# Designing a minibinder against a DUF4142 domain-containing protein

The target, a DUF4142 domain-containing protein from Burkholderiaceae: MMLNSFCRAAAAVMGCTALIASGCSFLQSSAEVTPVDQQFMLTAASEEIAEVDMAELAERHAGDPAVKAYGHRLAQEYTHINAELSQLADRKRVNLINAMDPANRTLYEELTNLNGKLFDREYLRAQINIHRMGNGLYESEAQAGEDADVKAFAAKNAPVGVEHLQLAQALLLKEQQAGR

The starting minibinder, 67 residues long: MSDEKADAELKEALEFGKLYAKYEEAGEKGASNEEIDELIETFKKFRKDFPEMVDEVIEELRKMKKK

The predicted pose of the binder on its target:
């Protein structure tokens, strides 16, 4: 079962829970959405900030041109999604926290110290884990959210994360087989 | 590698990644023998680009067909 490590990625909402406990006390009073919708926006914004920052690392540190191109695509697409989410949050009076959650900050700092093939491997593994969790977050909001605009945002953007996951998985599998 | 070659590699990687996700779903939820045979034939199309990976996946898919 050479592929078992890729199938066992946990669908844990790790850093989101920790950020919620720390961040929610600052932002509760004026939101025009339910707590479920508010928590989705706060969690998504934090993860998407991390995604842009890590993708910019890939443009500088990746060894494989395909991984650089993947990072470039993610930086562009999440910059756009972040802008859309910020506009939505403003309309809903949700104050976003412009910071990575602690788990993603630790991962970002680890990635900063890597270059070449080691960067490529660890970055792609990180992207798989982050996107599995983020895709679950988006699907949950699209299905179980209550604000129509927030649900529509989640449903519209969910396919982007699915493609990012599929790309990361394919690139990592190719890298591991080729001995890159 | 040129930008065009890197972009082409990303496009092919996406196509393979979508196929691989179907394989993972078959492992988690089960699949009919007909679905498994279709997956096997589709994976063969990627053998030139992902030879070791395709052979491993095809072997695992064949194991799933046993009733």
């Amino acid at each position: 079962m050479m592929l078992n490590s890729f199938c066992r990625a946990a669908a844990a909402v790790m850093g989101c829970t920790a950020l919620i406990a720390s961040g929610c006390s600052f932002l509760q009073s004026s939101a025009e959405v339910t707590p479920v919708d508010q928590q989705f926006m706060l969690t998504a914004a934090s993860e998407e900030i991390a995604e842009v920052d890590m993708a910019e690392l890939a443009e500088r540190h990746a060894g494989d041109p395909a991984v650089k191109a993947y990072g470039h695509r993610l930086a562009q697409e999440y910059t756009h999604i972040n802008a859309e989410l910020s506009q939505l949050a403003d309309r809903k009076r949700v104050n976003l926290i412009n910071a990575m959650d602690p788990a993603n900050r630790t991962l970002y700092e680890e990635l900063t110290n890597l270059n070449g093939k080691l960067f490529d491997r660890e970055y792609l593994r990180a992207q798989i884990n982050i996107h599995r969790m983020g895709n679950g977050l988006y699907e949950s909001e699209a299905q179980a959210g209550e604000d129509a605009d927030v649900k529509a945002f989640a449903a519209k953007n969910a396919p982007v994360g699915v493609e990012h996951l599929q790309l990361a998985q394919a690139l990592l599998l190719k890298e591991q087989q080729a001995g890159r | 590698m040129s930008d065009e070659k890197a972009d082409a590699e990303l496009k092919e990687a996406l196509e393979f990644g979508k196929l691989y996700a179907k394989y993972e779903e078959a492992g988690e939820k089960g699949a009919s023998n007909e679905e498994i045979d279709e997956l096997i034939e589709t994976f063969k199309k990627f053998r030139k680009d992902f030879p070791e990976m395709v052979d491993e996946v095809i072997e695992e898919l064949r194991k799933m067909k046993k009733k």

The site is mostly helical and spans two stretches of the target, D64 to R73 and E163 to R180. It offers nonpolar residues such as A66, L167, A170, L171 and L173, alongside polar ones such as E163, K174 and Q177. All structures and shifts in binding described here come from computation, and none has been checked by experiment.

Each round mutates the working design, the best variant so far, and is judged against it.

## Round 1: L10V

Problem: L10, in the binder's first helix, rests against target A69, Y70 and L167. What does valine do here?

Solution: It is predicted to impair binding, so L10 stays. No reliable bound structure emerges, but valine is probably too short to bridge the two target stretches.

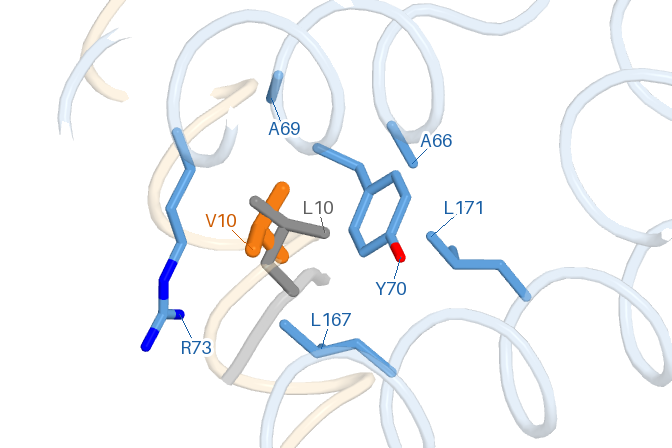
L10V near target A69, Y70 and L167, with the old side chain gray, the new one orange and target residues blue. Throughout, dashed lines are the polar contacts of just the one model drawn; the text goes by what most predictions agree on, which may be fewer bonds.

## Round 2: F50W

Problem: Binder F50 sits in a loop and touches target K174. How does the larger tryptophan fare?

Solution: Predicted binding is much stronger, and F50W joins the working design. W50 contacts target A170, L173 and K174 and hydrogen-bonds to the A170 backbone. Binder D49 also gains a salt bridge to K174, and binder M53 a backbone hydrogen bond to target Q177. The broader ring and its NH donor, which phenylalanine lacks, likely anchor this region.

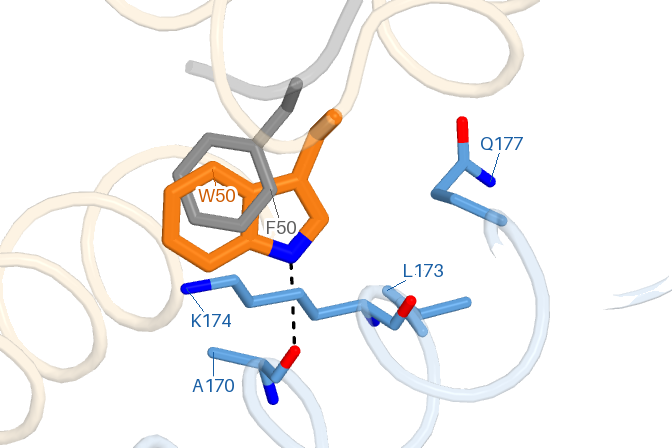
F50W with target A170, L173, K174 and Q177.

## Round 3: D7A

Problem: D7, in the binder's first helix, only grazes target A69. Does removing its charge matter?

Solution: The mutation is predicted to be harmless but brings no gain, and D7 stays. Alanine makes no lasting target contact, suggesting that the position contributes little.

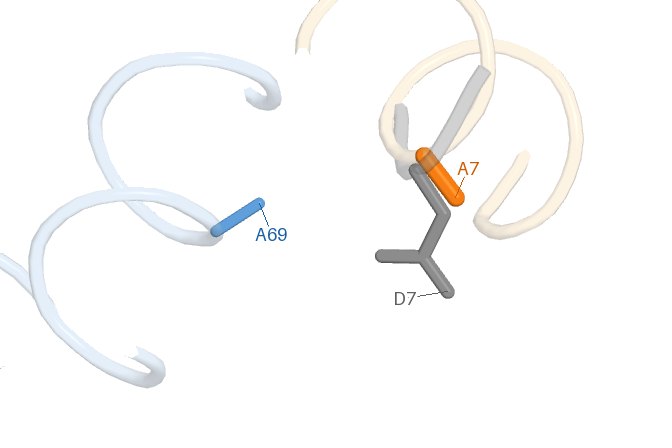
D7A with target A69.

## Round 4: L14A

Problem: L14, also in the binder's first helix, lies against target E163 and L167. What follows from trimming it to alanine?

Solution: Predicted affinity decreases, and leucine is retained. A14 reaches only L167, and two salt bridges disappear, binder E9 to target K174 and binder K18 to target E163. Leucine's reach may help seat the whole helix.

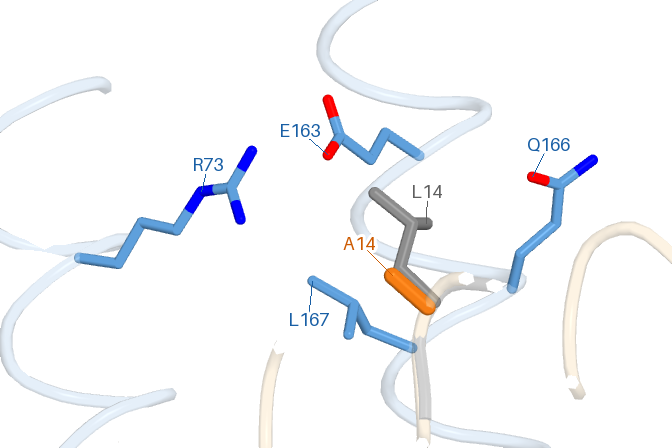
L14A with target R73, E163, Q166 and L167.

## Round 5: F16Y

Problem: Binder F16, on the same helix, meets target A170. What is the effect of adding a hydroxyl to its ring?

Solution: The variant is predicted to bind far more weakly and is dropped. Its placement on the target is uncertain. One possible cause is that the hydroxyl enters a snug, nonpolar space with no hydrogen-bond partner.

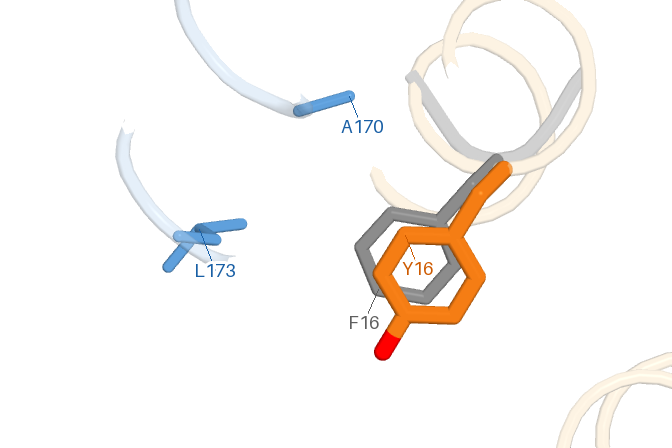
F16Y with target A170 and L173.

## Round 6: K18R

Problem: K18, in the binder's first helix, touches target Q166 and forms a salt bridge with E163. How does arginine compare?

Solution: Predicted binding is about the same, so K18 remains. Arginine keeps the salt bridge and the Q166 contact, so either positive side chain seems to serve.

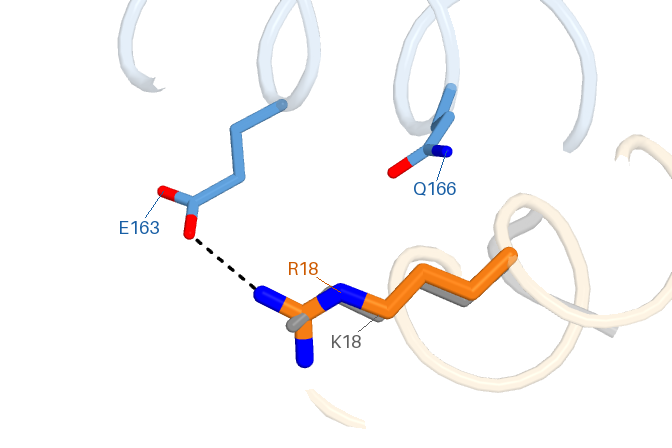
K18R with target E163 and Q166.

## Round 7: A13M

Problem: Binder A13 faces target L171 from the first helix. What happens with a longer nonpolar side chain?

Solution: Methionine is predicted to be harmful, and A13 stays. M13 adds contacts with target A170 and K174, but binder W50 loses its hydrogen bond to A170 and binder D49 its salt bridge to K174. The extra bulk probably intrudes where those residues bind.

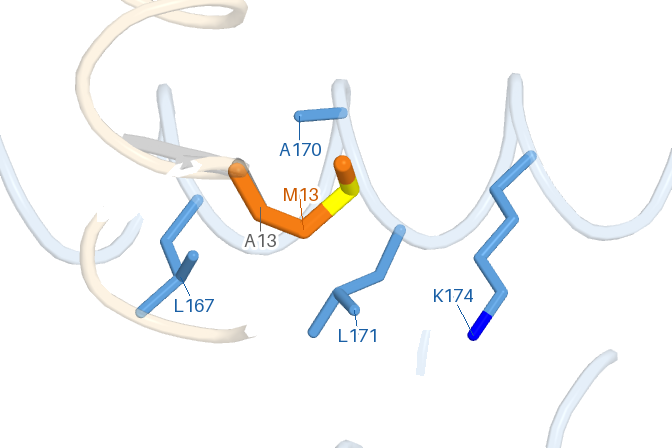
A13M with target L167, A170, L171 and K174.

## Round 8: Y20I

Problem: Binder Y20, further along that helix, leans on target L173. What if isoleucine replaces it?

Solution: Predicted affinity hardly moves, and Y20 is kept. Isoleucine only brushes L173, which suggests that close packing from this position is dispensable.

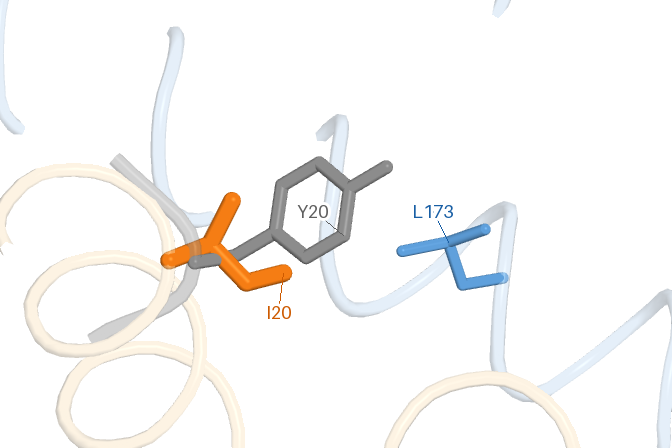
Y20I with target L173.

## Round 9: L14I

Problem: Binder L14 contacts target E163 and L167. How does its isomer isoleucine perform?

Solution: Predicted binding is far weaker, so L14 stays. There is no dependable model of this complex. Isoleucine branches next to the backbone and may fit poorly here. Taken with L14A, this suggests that both leucine's reach and its shape matter.

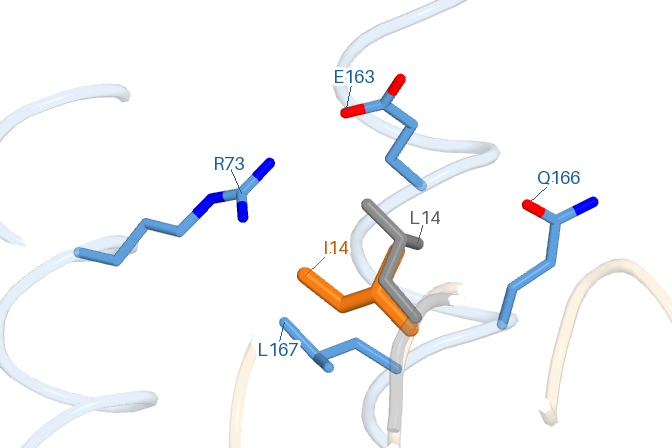
L14I laid onto the earlier design's pose, with target R73, E163, Q166 and L167.

## Round 10: A21N

Problem: A21, in the binder's first helix, makes only glancing contact with target Q166. What does the polar asparagine bring?

Solution: It is predicted to impair binding severely and is not carried forward. N21 still scarcely reaches Q166, while binder F16 loses its contact with target A170. The local contacts do not explain so large a change, though asparagine's low helix propensity may contribute.

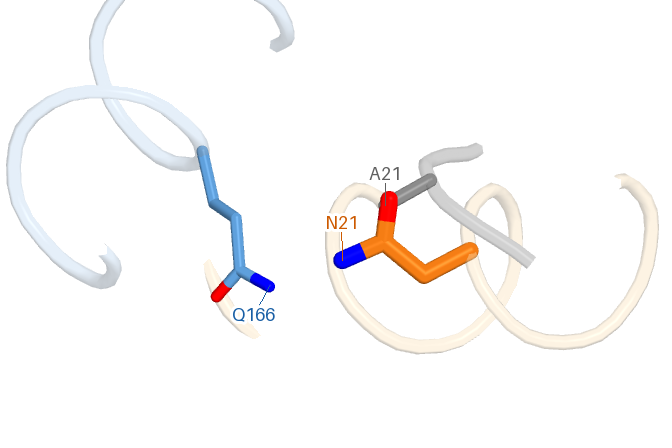
A21N with target Q166.

## Round 11: A6T

Problem: Binder A6, early in the first helix, sits against target P65. How does threonine fare?

Solution: Predicted affinity increases, and A6T joins F50W in the working design. T6 still touches P65, while binder L10 trades target Y70 for A66. A small shift in helix packing may be responsible, but the contacts give no clear reason.

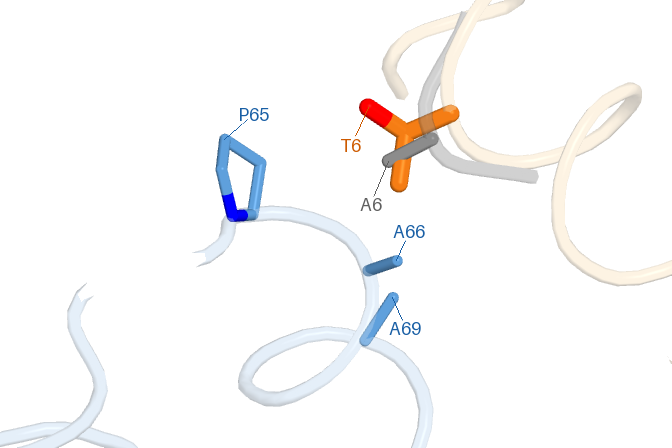
A6T with target P65, A66 and A69.

## Round 12: K18R

Problem: Binder K18 still pairs with target E163 and touches Q166. With T6 in place, what does arginine do?

Solution: Again predicted binding is essentially unchanged, and lysine stays. R18 preserves the salt bridge and the Q166 contact, consistent with the two residues being interchangeable here.

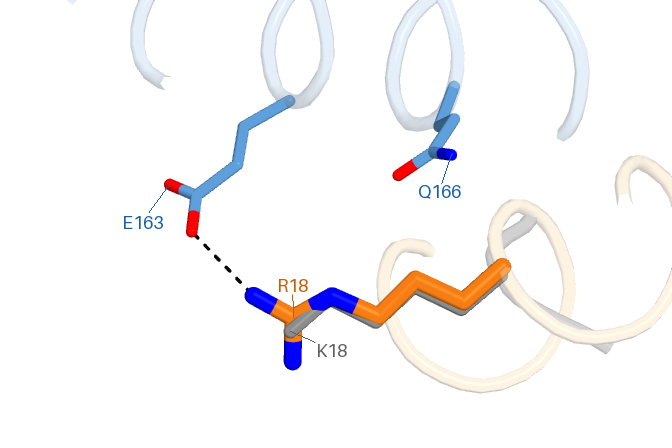
K18R beside target E163 and Q166.

## Round 13: M53T

Problem: M53, in the binder's third helix, touches target L173 and has a backbone hydrogen bond to Q177. What comes of a shorter, polar side chain?

Solution: Threonine is predicted to improve binding, making the working design A6T+F50W+M53T. T53 keeps both interactions and adds another hydrogen bond to Q177. Its hydroxyl likely suits the glutamine amide while its methyl group maintains the packing.

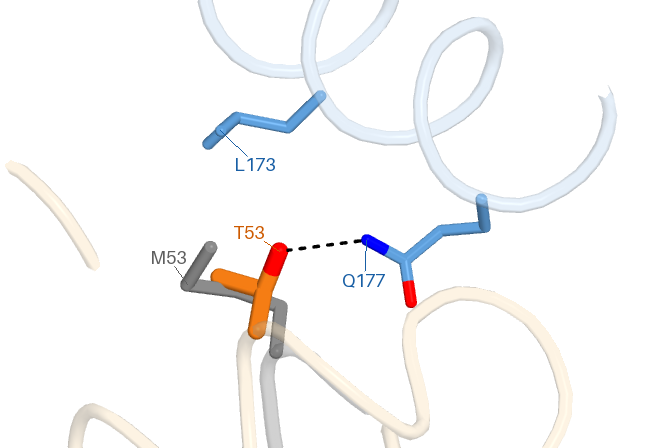
M53T with target L173 and Q177.

## Round 14: E24M

Problem: E24, in the binder's first helix, has no persistent contact with the target. Does methionine change anything?

Solution: The mutation is predicted to be neutral and is not kept. M24 finds no stable partner either, so the position probably lies outside the interface.

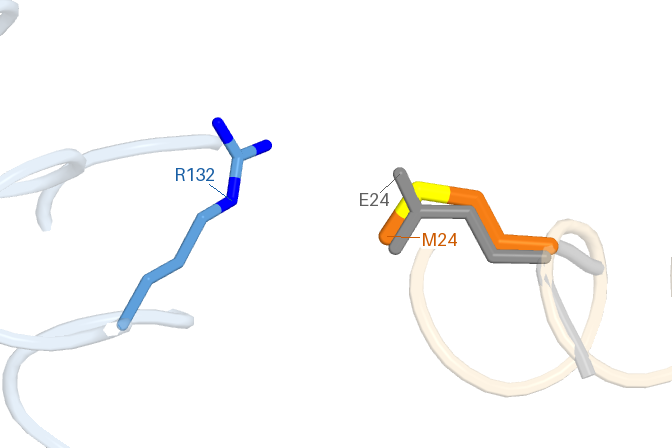
E24M with target R132.

## Round 15: F16D

Problem: Binder F16 rests on target A170. What happens when aspartate takes its place?

Solution: Predicted affinity decreases sharply, and F16 stays. The variant cannot be placed on the target with confidence. As with tyrosine, a polar group seems ill suited to this spot, and aspartate also gives up the ring.

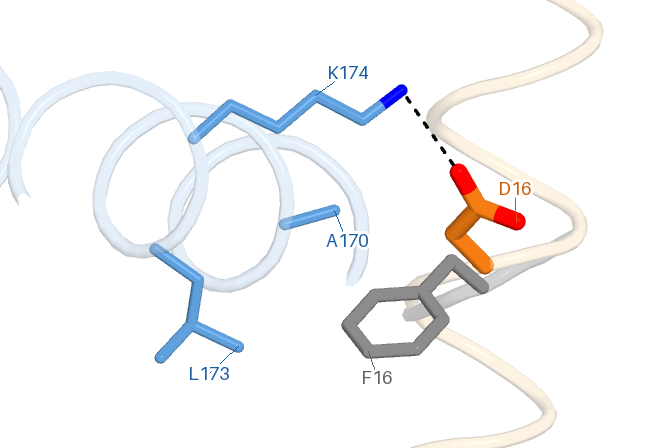
F16D with target A170, L173 and K174.

## The final design and what the target wants

The best design is A6T+F50W+M53T, predicted to bind far more tightly than the start: MSDEKTDAELKEALEFGKLYAKYEEAGEKGASNEEIDELIETFKKFRKDWPETVDEVIEELRKMKKK

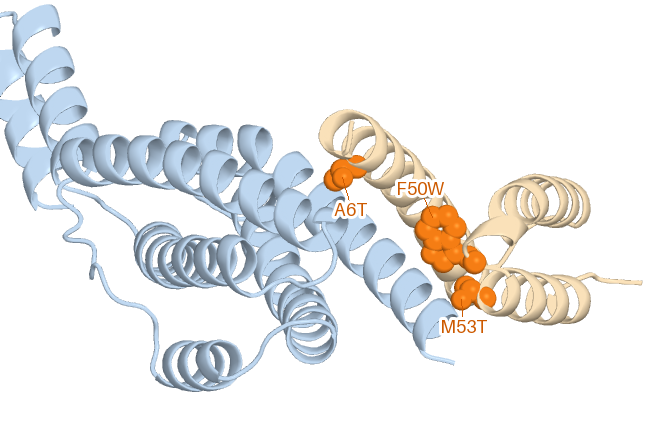
The final complex, with the target pale blue, the binder pale orange and the side chains that differ from the start as orange spheres.

The predictions favor a binder that holds this site from two regions. Its first helix supplies closely fitted nonpolar side chains: leucines at 10 and 14 against target L167, a small alanine at 13 against L171, and phenylalanine at 16 against A170. Threonine is preferred to alanine at binder position 6, and either lysine or arginine at 18 can pair with target E163.

The second region combines packing with hydrogen bonds. Tryptophan at binder position 50, the largest predicted gain, engages the target's A170 backbone, and threonine at 53 engages Q177. Modelled salt bridges link binder E9 and D49 to target K174, and binder E52 to target R180.

On the binder, the predictions argue against shortening either leucine, isoleucine at 14, extra bulk at 13, polar groups at 16 and asparagine at 21. Positions 7, 20 and 24 tolerate the mutations tried, with no predicted gain.